# Editing a nanobody against a clostridial DUF2262 protein

Our target is a DUF2262 domain-containing protein from Clostridia, or possibly one domain of it.

Target sequence: MANIIHHAKLGDLCHMKSPQSIHCWHGTITGCEQGFDIILASSNLDVADVDFIADIIQNWKYHEEKALEHIRVKLATQPELFNLSKETGKNASKLKDVPFDCPQFVFYEKQEWAIVFLENGLGVGEPFGVSVNFNGKALTGIYDLSDAEEIEDE

Starting nanobody, numbered sequentially along the chain: QVQLQESGGGLVQAGGSLRLSCAASGTIFFDEWMGWYRQAPGKQREWVAGINYNDYTKYADFVKGRFTISRDNAKNTVFLQMNSLKPEDTAVYYCNRRSIRFGGEPDPWGKGTQVTVSS

A model of the two together, with the target as the first chain:
Amino acid sequence: MANIIHHAKLGDLCHMKSPQSIHCWHGTITGCEQGFDIILASSNLDVADVDFIADIIQNWKYHEEKALEHIRVKLATQPELFNLSKETGKNASKLKDVPFDCPQFVFYEKQEWAIVFLENGLGVGEPFGVSVNFNGKALTGIYDLSDAEEIEDE
Amino acid sequence: QVQLQESGGGLVQAGGSLRLSCAASGTIFFDEWMGWYRQAPGKQREWVAGINYNDYTKYADFVKGRFTISRDNAKNTVFLQMNSLKPEDTAVYYCNRRSIRFGGEPDPWGKGTQVTVSS
Repeated sequence: MANIIHHAKLGDLCHMKSPQSIHCWHGTITGCEQGFDIILASSNLDVADVDFIADIIQNWKYHEEKALEHIRVKLATQPELFNLSKETGKNASKLKDVPFDCPQFVFYEKQEWAIVFLENGLGVGEPFGVSVNFNGKALTGIYDLSDAEEIEDE
Repeated sequence: QVQLQESGGGLVQAGGSLRLSCAASGTIFFDEWMGWYRQAPGKQREWVAGINYNDYTKYADFVKGRFTISRDNAKNTVFLQMNSLKPEDTAVYYCNRRSIRFGGEPDPWGKGTQVTVSS
């Protein structure tokens, strides 16, 4: 059942519960169409670090820029993780603007969180996108969420 | 662990329609994408459509406009409505899901559901 919660620091949140007792609170970020979600295996929102979340979403553009620079480094150093050639990865890493877009912010307990870029100009991560995962301010990984293609022998 | 089961395939004449279903069991997290893929004989598996928990949808260029992905959260089920089917849509269709939190670790592929479009 979904309901609206008026949170002093996070604004209006749409609270939903799955049949398996996973809870999601969806909120908005001015200027960021996809907004944010807090996803917990608890009905108690205080399991998440609300002050940390508030700080991230208030400064979402800065954090998007940091995530994009992490992607730039990965494109330059390990382009095969995106199924890109070394040449394509290097060229993409030198662009003035790293071509990833439509950020979606997702938070878990404590300070675990991610930014998912739902769209990009490189055709990578289709259909699910590319995530940049963090704990606090520390990068924990960058992932192509759609690693599903296989080559099968005949 | 999540288990996915595809159904709804069959034989249909060109121009016809089918609705595929992907039922999920086990723990479902709100940070998951679910998607449809297909594999024709002698070809690589390719993505068809995806949907996230906030109903953001994406479609491969070759199927946009003819297919619609949707979700029923109450039943943990994802659907693919396929209209205006063409013989080149003949393939085994698979669903899969990815979680943001765990870096998109893949679930095992299921058996899929066969779609055959006759001319």

Every structure and outcome here is a computed prediction, with no binding measurement behind it.

## W33N and N96R

We begin with W33N and N96R, which together appear to boost predicted binding. In CDR1, Trp33 touches the target's Leu118 and Phe128, while the smaller Asn33 keeps only Phe128. In CDR3, Arg96 makes a salt bridge to target Asp147, as the binder's Arg98 now does too. Charge pairing may outweigh the lost packing, though we cannot separate the edits. Both enter the parent sequence, our best design so far.

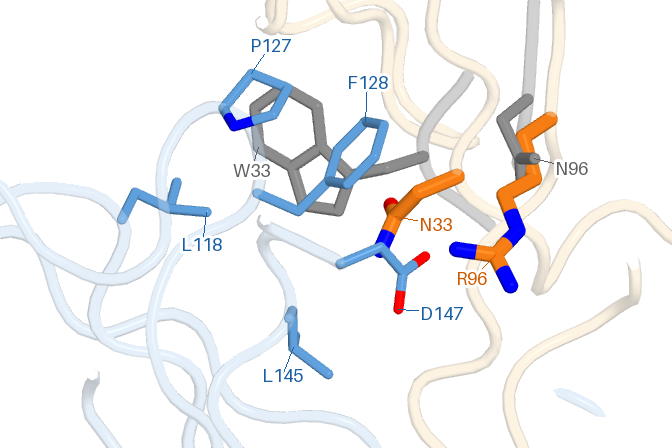
W33N and N96R near target Leu118, Phe128 and Asp147, with old side chains gray, new ones orange and target residues blue. Dashes in these pictures mark polar contacts in a single prediction; the text counts only contacts that most of the models share.

## G50A, K58Q and G104L

The verdict on G50A, K58Q and G104L is a large predicted setback. Ala50 rests against target Pro127 and Phe128, and Leu104 finds no lasting partner. Lys58, in CDR2, forms salt bridges with target Glu119 and Glu126 and a hydrogen bond to the Leu118 backbone. Neutral Gln58 gives these up, making it a likely culprit. We keep the parent sequence.

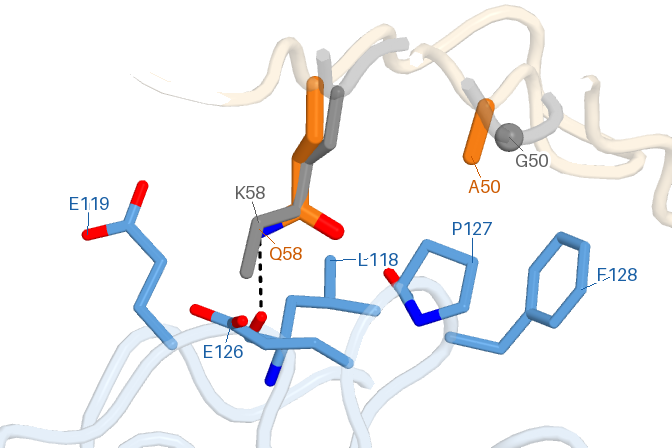
K58Q and G50A beside target Leu118, Glu119, Glu126, Pro127 and Phe128.

## D31L

When D31L enters the parent sequence, predicted binding improves. In CDR1, Asp31 lies against target Ile39, whereas Leu31 settles against Ile22 and Cys24. These are nonpolar neighbors, so a hydrocarbon side chain plausibly suits them better than a carboxylate. We carry Leu31 forward.

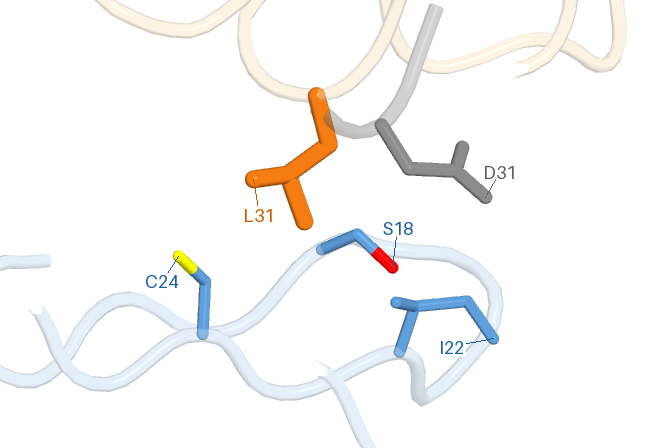
D31L near target Ser18, Ile22 and Cys24, with the old binder overlaid on the new pose.

## P106D

In the model, P106D appears to be neutral. Pro106 in CDR3 only grazes target Asp147, and Asp106 puts a like charge nearby. Any repulsion may be offset by a new backbone hydrogen bond from binder Arg101 to target Tyr108. The edit is not kept.

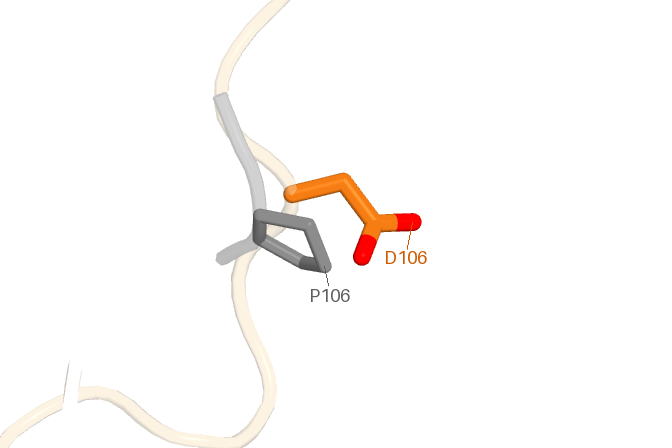
P106D, with the old binder overlaid on the new pose and no target residue close enough to draw.

## N54H

N54H amounts to a neutral change in predicted binding. Asn54 in CDR2 hydrogen-bonds to target Asp37. His54 preserves that bond and adds one to target His26, yet the extra contact brings no evident benefit. Asn54 stays.

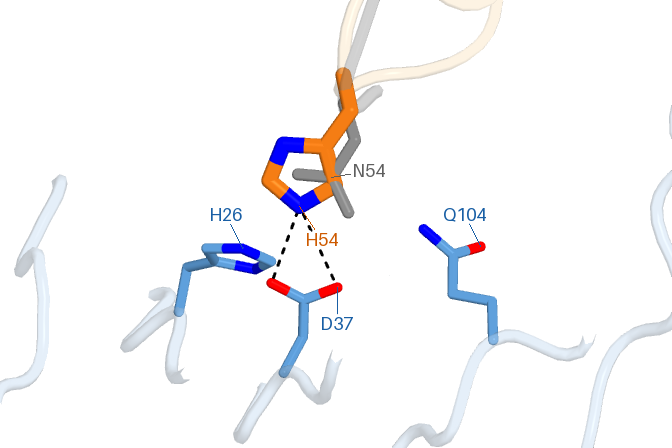
N54H among target His26, Asp37 and Gln104.

## K58M

With K58M, predicted binding declines sharply. Methionine is long enough to touch target Glu126 and Pro127, but it cannot replace lysine's salt bridges or its hydrogen bond to the Leu118 backbone. This single edit suggests that the charged tip is what matters, consistent with the Gln58 variant. We retain Lys58.

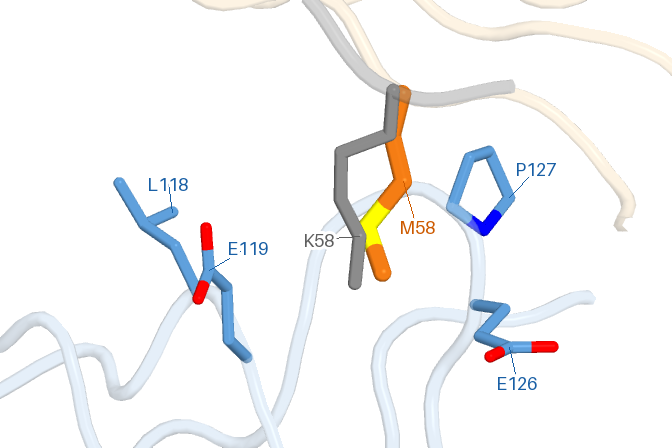
K58M beside target Leu118, Glu119, Glu126 and Pro127.

## G26I and G35L

G26I and G35L, both in CDR1, appear to compromise predicted binding severely. Position 26 has no stable target contact before or after. Leu35 presses against target Pro127 and Phe128, where glycine left room. The pose moves, and binder Arg96 loses its salt bridge to target Asp147. Crowding is a reasonable guess, and both edits are dropped.

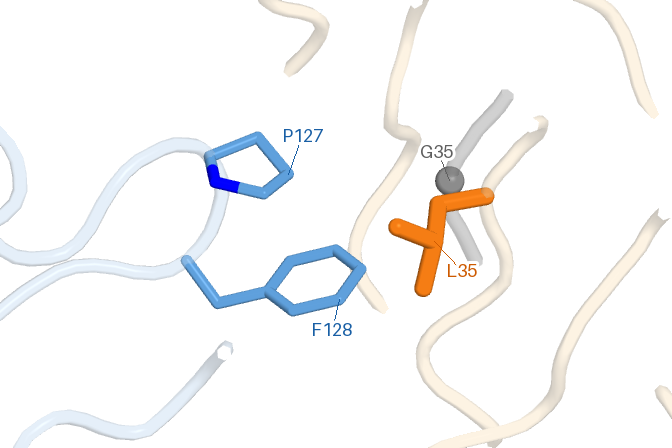
G35L next to target Pro127 and Phe128.

## L31D, N33L and F102Y

L31D, N33L and F102Y add up to a predicted setback. Restoring Asp31 trades target Ile22 and Cys24 for Ile39 and Tyr108. Leu33 keeps target Phe128 and adds Leu145, while position 102 in CDR3 remains without a stable partner. Undoing the earlier gain at 31 may explain the result. The parent sequence stands.

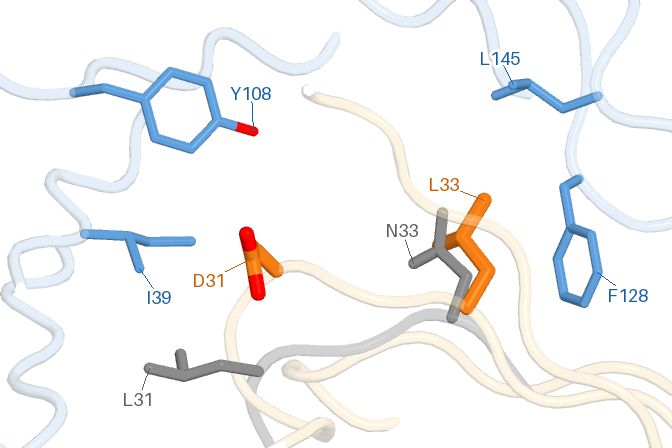
L31D and N33L near target Ile39, Tyr108, Phe128 and Leu145, with the old binder overlaid on the new pose.

## L31I and Y56N

When we introduce L31I and Y56N, predicted binding declines. Ile31 keeps target Ile22 but exchanges Cys24 for Ile39. Tyr56 in CDR2 spans target Gln34, Leu118 and Glu119, hydrogen-bonding to the glutamate, whereas short Asn56 merely brushes Gln34. Losing that reach seems the likelier cost. Neither edit is kept.

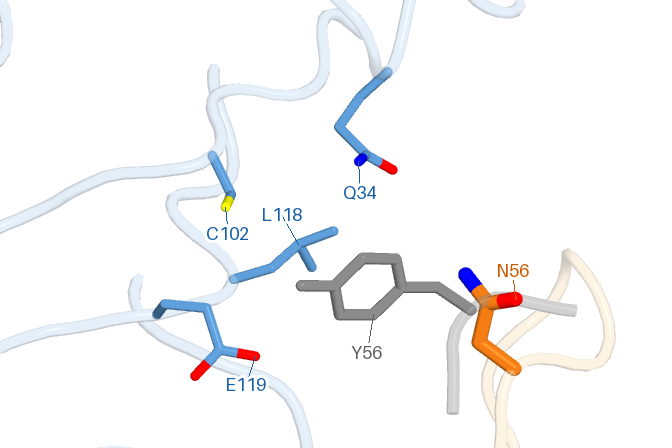
Y56N near target Gln34, Leu118 and Glu119.

## G103P, G104L and P106D

Three CDR3 edits, G103P, G104L and P106D, appear to boost predicted binding. Pro103 has no stable target contact, but Leu104 now meets target Tyr143 and Leu145, and Asp106 meets Ala148. Nearby, binder Arg101 gains target Ile22 and Ile39, and binder Phe102 gains Tyr108.

We have seen two of these edits before without a gain, so context seems to matter. Replacing flexible glycines may favor a better-fitting loop shape. All three join the parent sequence.

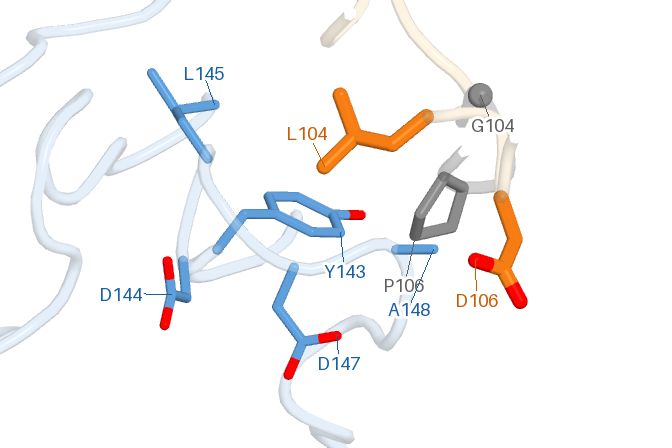
G104L and P106D near target Tyr143, Leu145, Asp147 and Ala148.

## Y53V, R98L and F102W

The result for Y53V, R98L and F102W is a predicted setback. Tyr53 in CDR2 hydrogen-bonds to target Asp37 and Gln104, while Val53 only touches Cys24. Leu98 keeps target Phe128 but swaps Asp147 for Leu145. Phe102 nestles among target Tyr108, Asn133, Tyr143 and Leu145, and the bulkier Trp102 holds none of them. Any of these losses could contribute, and we discard the variant.

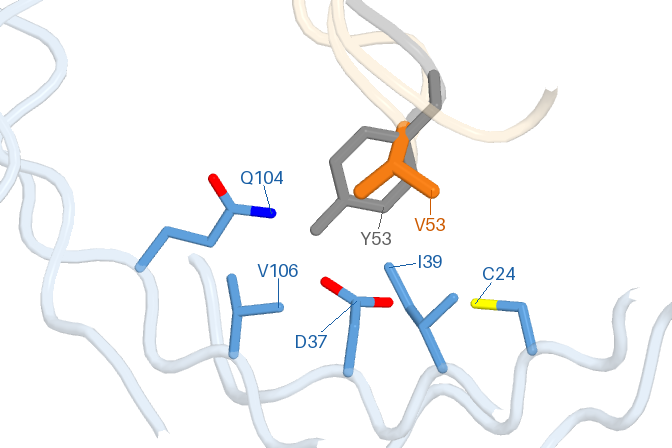
Y53V near target Cys24, Asp37, Ile39 and Gln104.

## L31G, N33F and Y53L

With L31G, N33F and Y53L, predicted binding holds steady. Gly31 lets go of target Ser18, Ile22 and Cys24, and Leu53 retains only Ile39. Phe33, however, extends beyond target Phe128 to Val116, Leu118 and Leu145. The pose shifts, and binder Phe30 takes over target Ile22 and Cys24. New nonpolar packing may balance the losses. The parent sequence is unchanged.

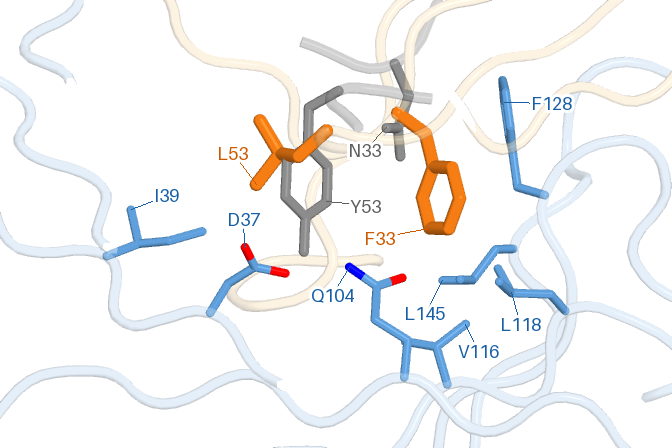
Y53L and N33F near target Asp37, Ile39, Val116, Leu118, Phe128 and Leu145.

## N33E and N54D

N33E and N54D appear to compromise predicted binding. Glu33 still touches target Phe128, placing a charge beside a nonpolar ring. Asp54 hydrogen-bonds to target Gln104, but faces Asp37 with a like charge where asparagine made a hydrogen bond. Both acids look poorly matched, and binder Phe102 and Leu104 also lose some packing. We keep both asparagines.

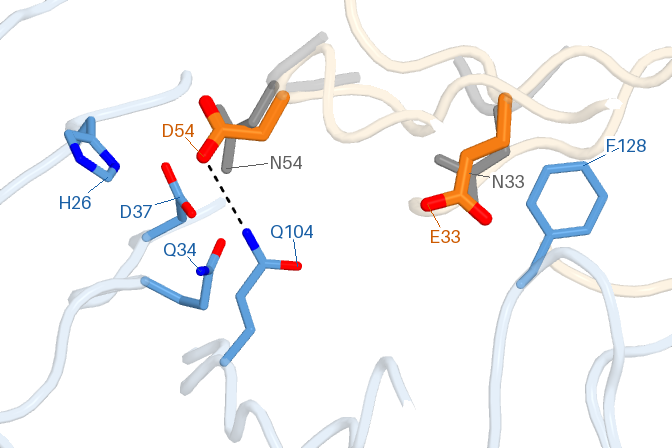
N54D and N33E near target Asp37, Gln104 and Phe128.

## G50I and R98N

G50I with R98N is a large predicted setback. Ile50 in CDR2 pushes against target Pro127 and Phe128, and Asn98 keeps Phe128 but loses Asp147. Binder Lys58 also loses its salt bridge to target Glu126. As with Ala50 and Leu35, added bulk here accompanies a steep decline, though never as a lone edit. Neither edit survives.

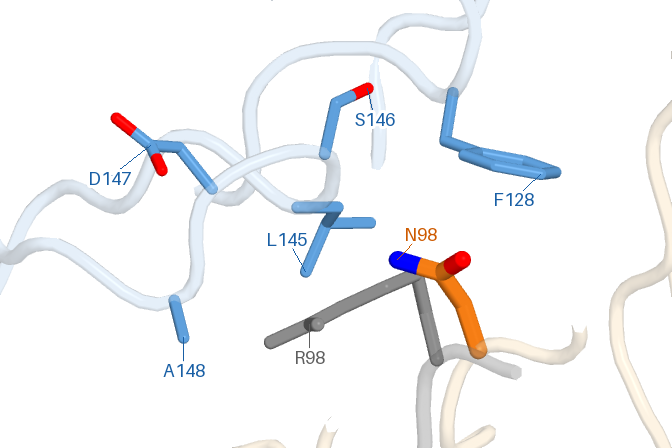
R98N near target Phe128, Leu145 and Asp147.

## M34G

When M34G is introduced in CDR1, predicted binding holds steady. Both residues only skim target Phe128. The pose moves, with binder Glu32 gaining a hydrogen bond to target Tyr108 and binder Leu31 losing target Cys24. The methionine seems to offer little directly to the interface, but the variant is no better, so Met34 stays.

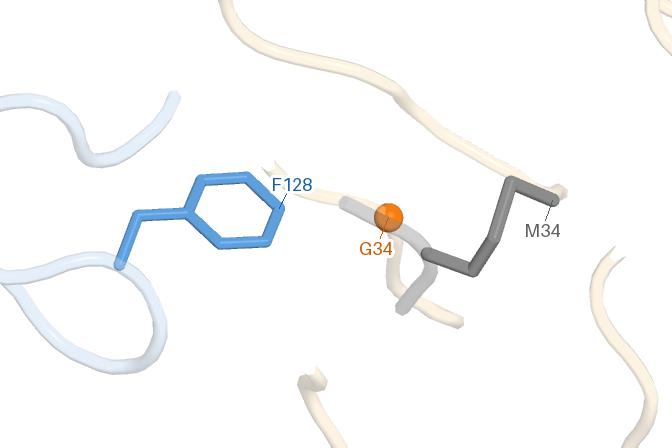
M34G beside target Phe128.

## L104D

L104D appears to be neutral for predicted binding. Asp104 gives up leucine's packing against target Tyr143 and Leu145, just grazing the tyrosine. The pose adjusts, and binder Arg98 picks up Leu145. This suggests that leucine's own contacts are not essential to the earlier CDR3 gain. We stay with Leu104.

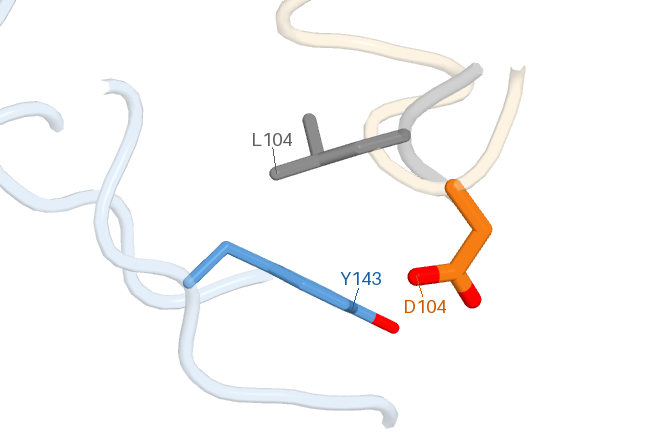
L104D beside target Tyr143, with the old binder overlaid on the new pose.

## Y53K and Y56H

Y53K and Y56H come out as a large predicted setback. Lys53 forms a salt bridge with target Asp37 and touches Ile39 and Val106, but loses tyrosine's hydrogen bond to Gln104. His56 abandons target Gln34 and Leu118, scarcely reaching Glu119, and the pose shifts. The new charge pair apparently cannot make up for removing both tyrosines. The variant is set aside.

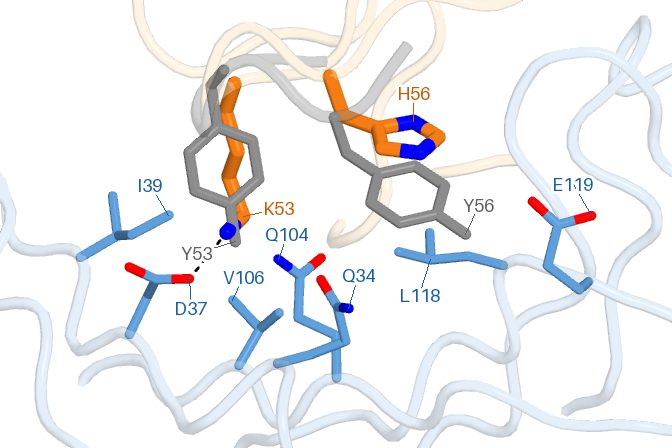
Y53K and Y56H near target Gln34, Asp37, Ile39, Gln104, Leu118 and Glu119.

## What this target wants from a binder

Our best design carries D31L, W33N, N96R, G103P, G104L and P106D. Its predicted binding is far better than the starting nanobody's, and its interface is modeled with confidence.

Final sequence: QVQLQESGGGLVQAGGSLRLSCAASGTIFFLENMGWYRQAPGKQREWVAGINYNDYTKYADFVKGRFTISRDNAKNTVFLQMNSLKPEDTAVYYCRRRSIRFPLEDDPWGKGTQVTVSS

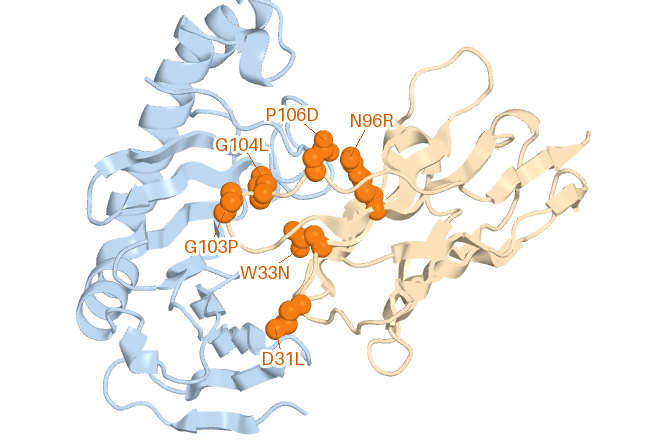
The final complex, with the target pale blue, the binder pale orange and side chains that differ from the start as orange spheres.

The predictions most clearly favor Lys58, whose positive tip pairs with target Glu119 and Glu126, and nonpolar Leu31 against target Ile22 and Cys24. They also support Tyr56 reaching target Leu118 and Glu119, although it is only replaced alongside other edits. Near target Asp37, they favor hydrogen-bond donors: Tyr53, and asparagine or histidine at 54.

In CDR3, the favored loop sets Phe102 among target Tyr108, Tyr143 and Leu145, Arg101 in a salt bridge with target Glu109, and Arg98 against target Phe128 and Asp147. Arg96 arrives with a gain, but is not among the final design's main contacts. Positions 34 and 104 look tolerant.

The predictions disfavor removing the charge at 58. More tentatively, they disfavor acids at 31, 33 and 54, shorter side chains at 56 and 98, and anything larger than glycine at 35 or 50, where target Pro127 and Phe128 seem to need room.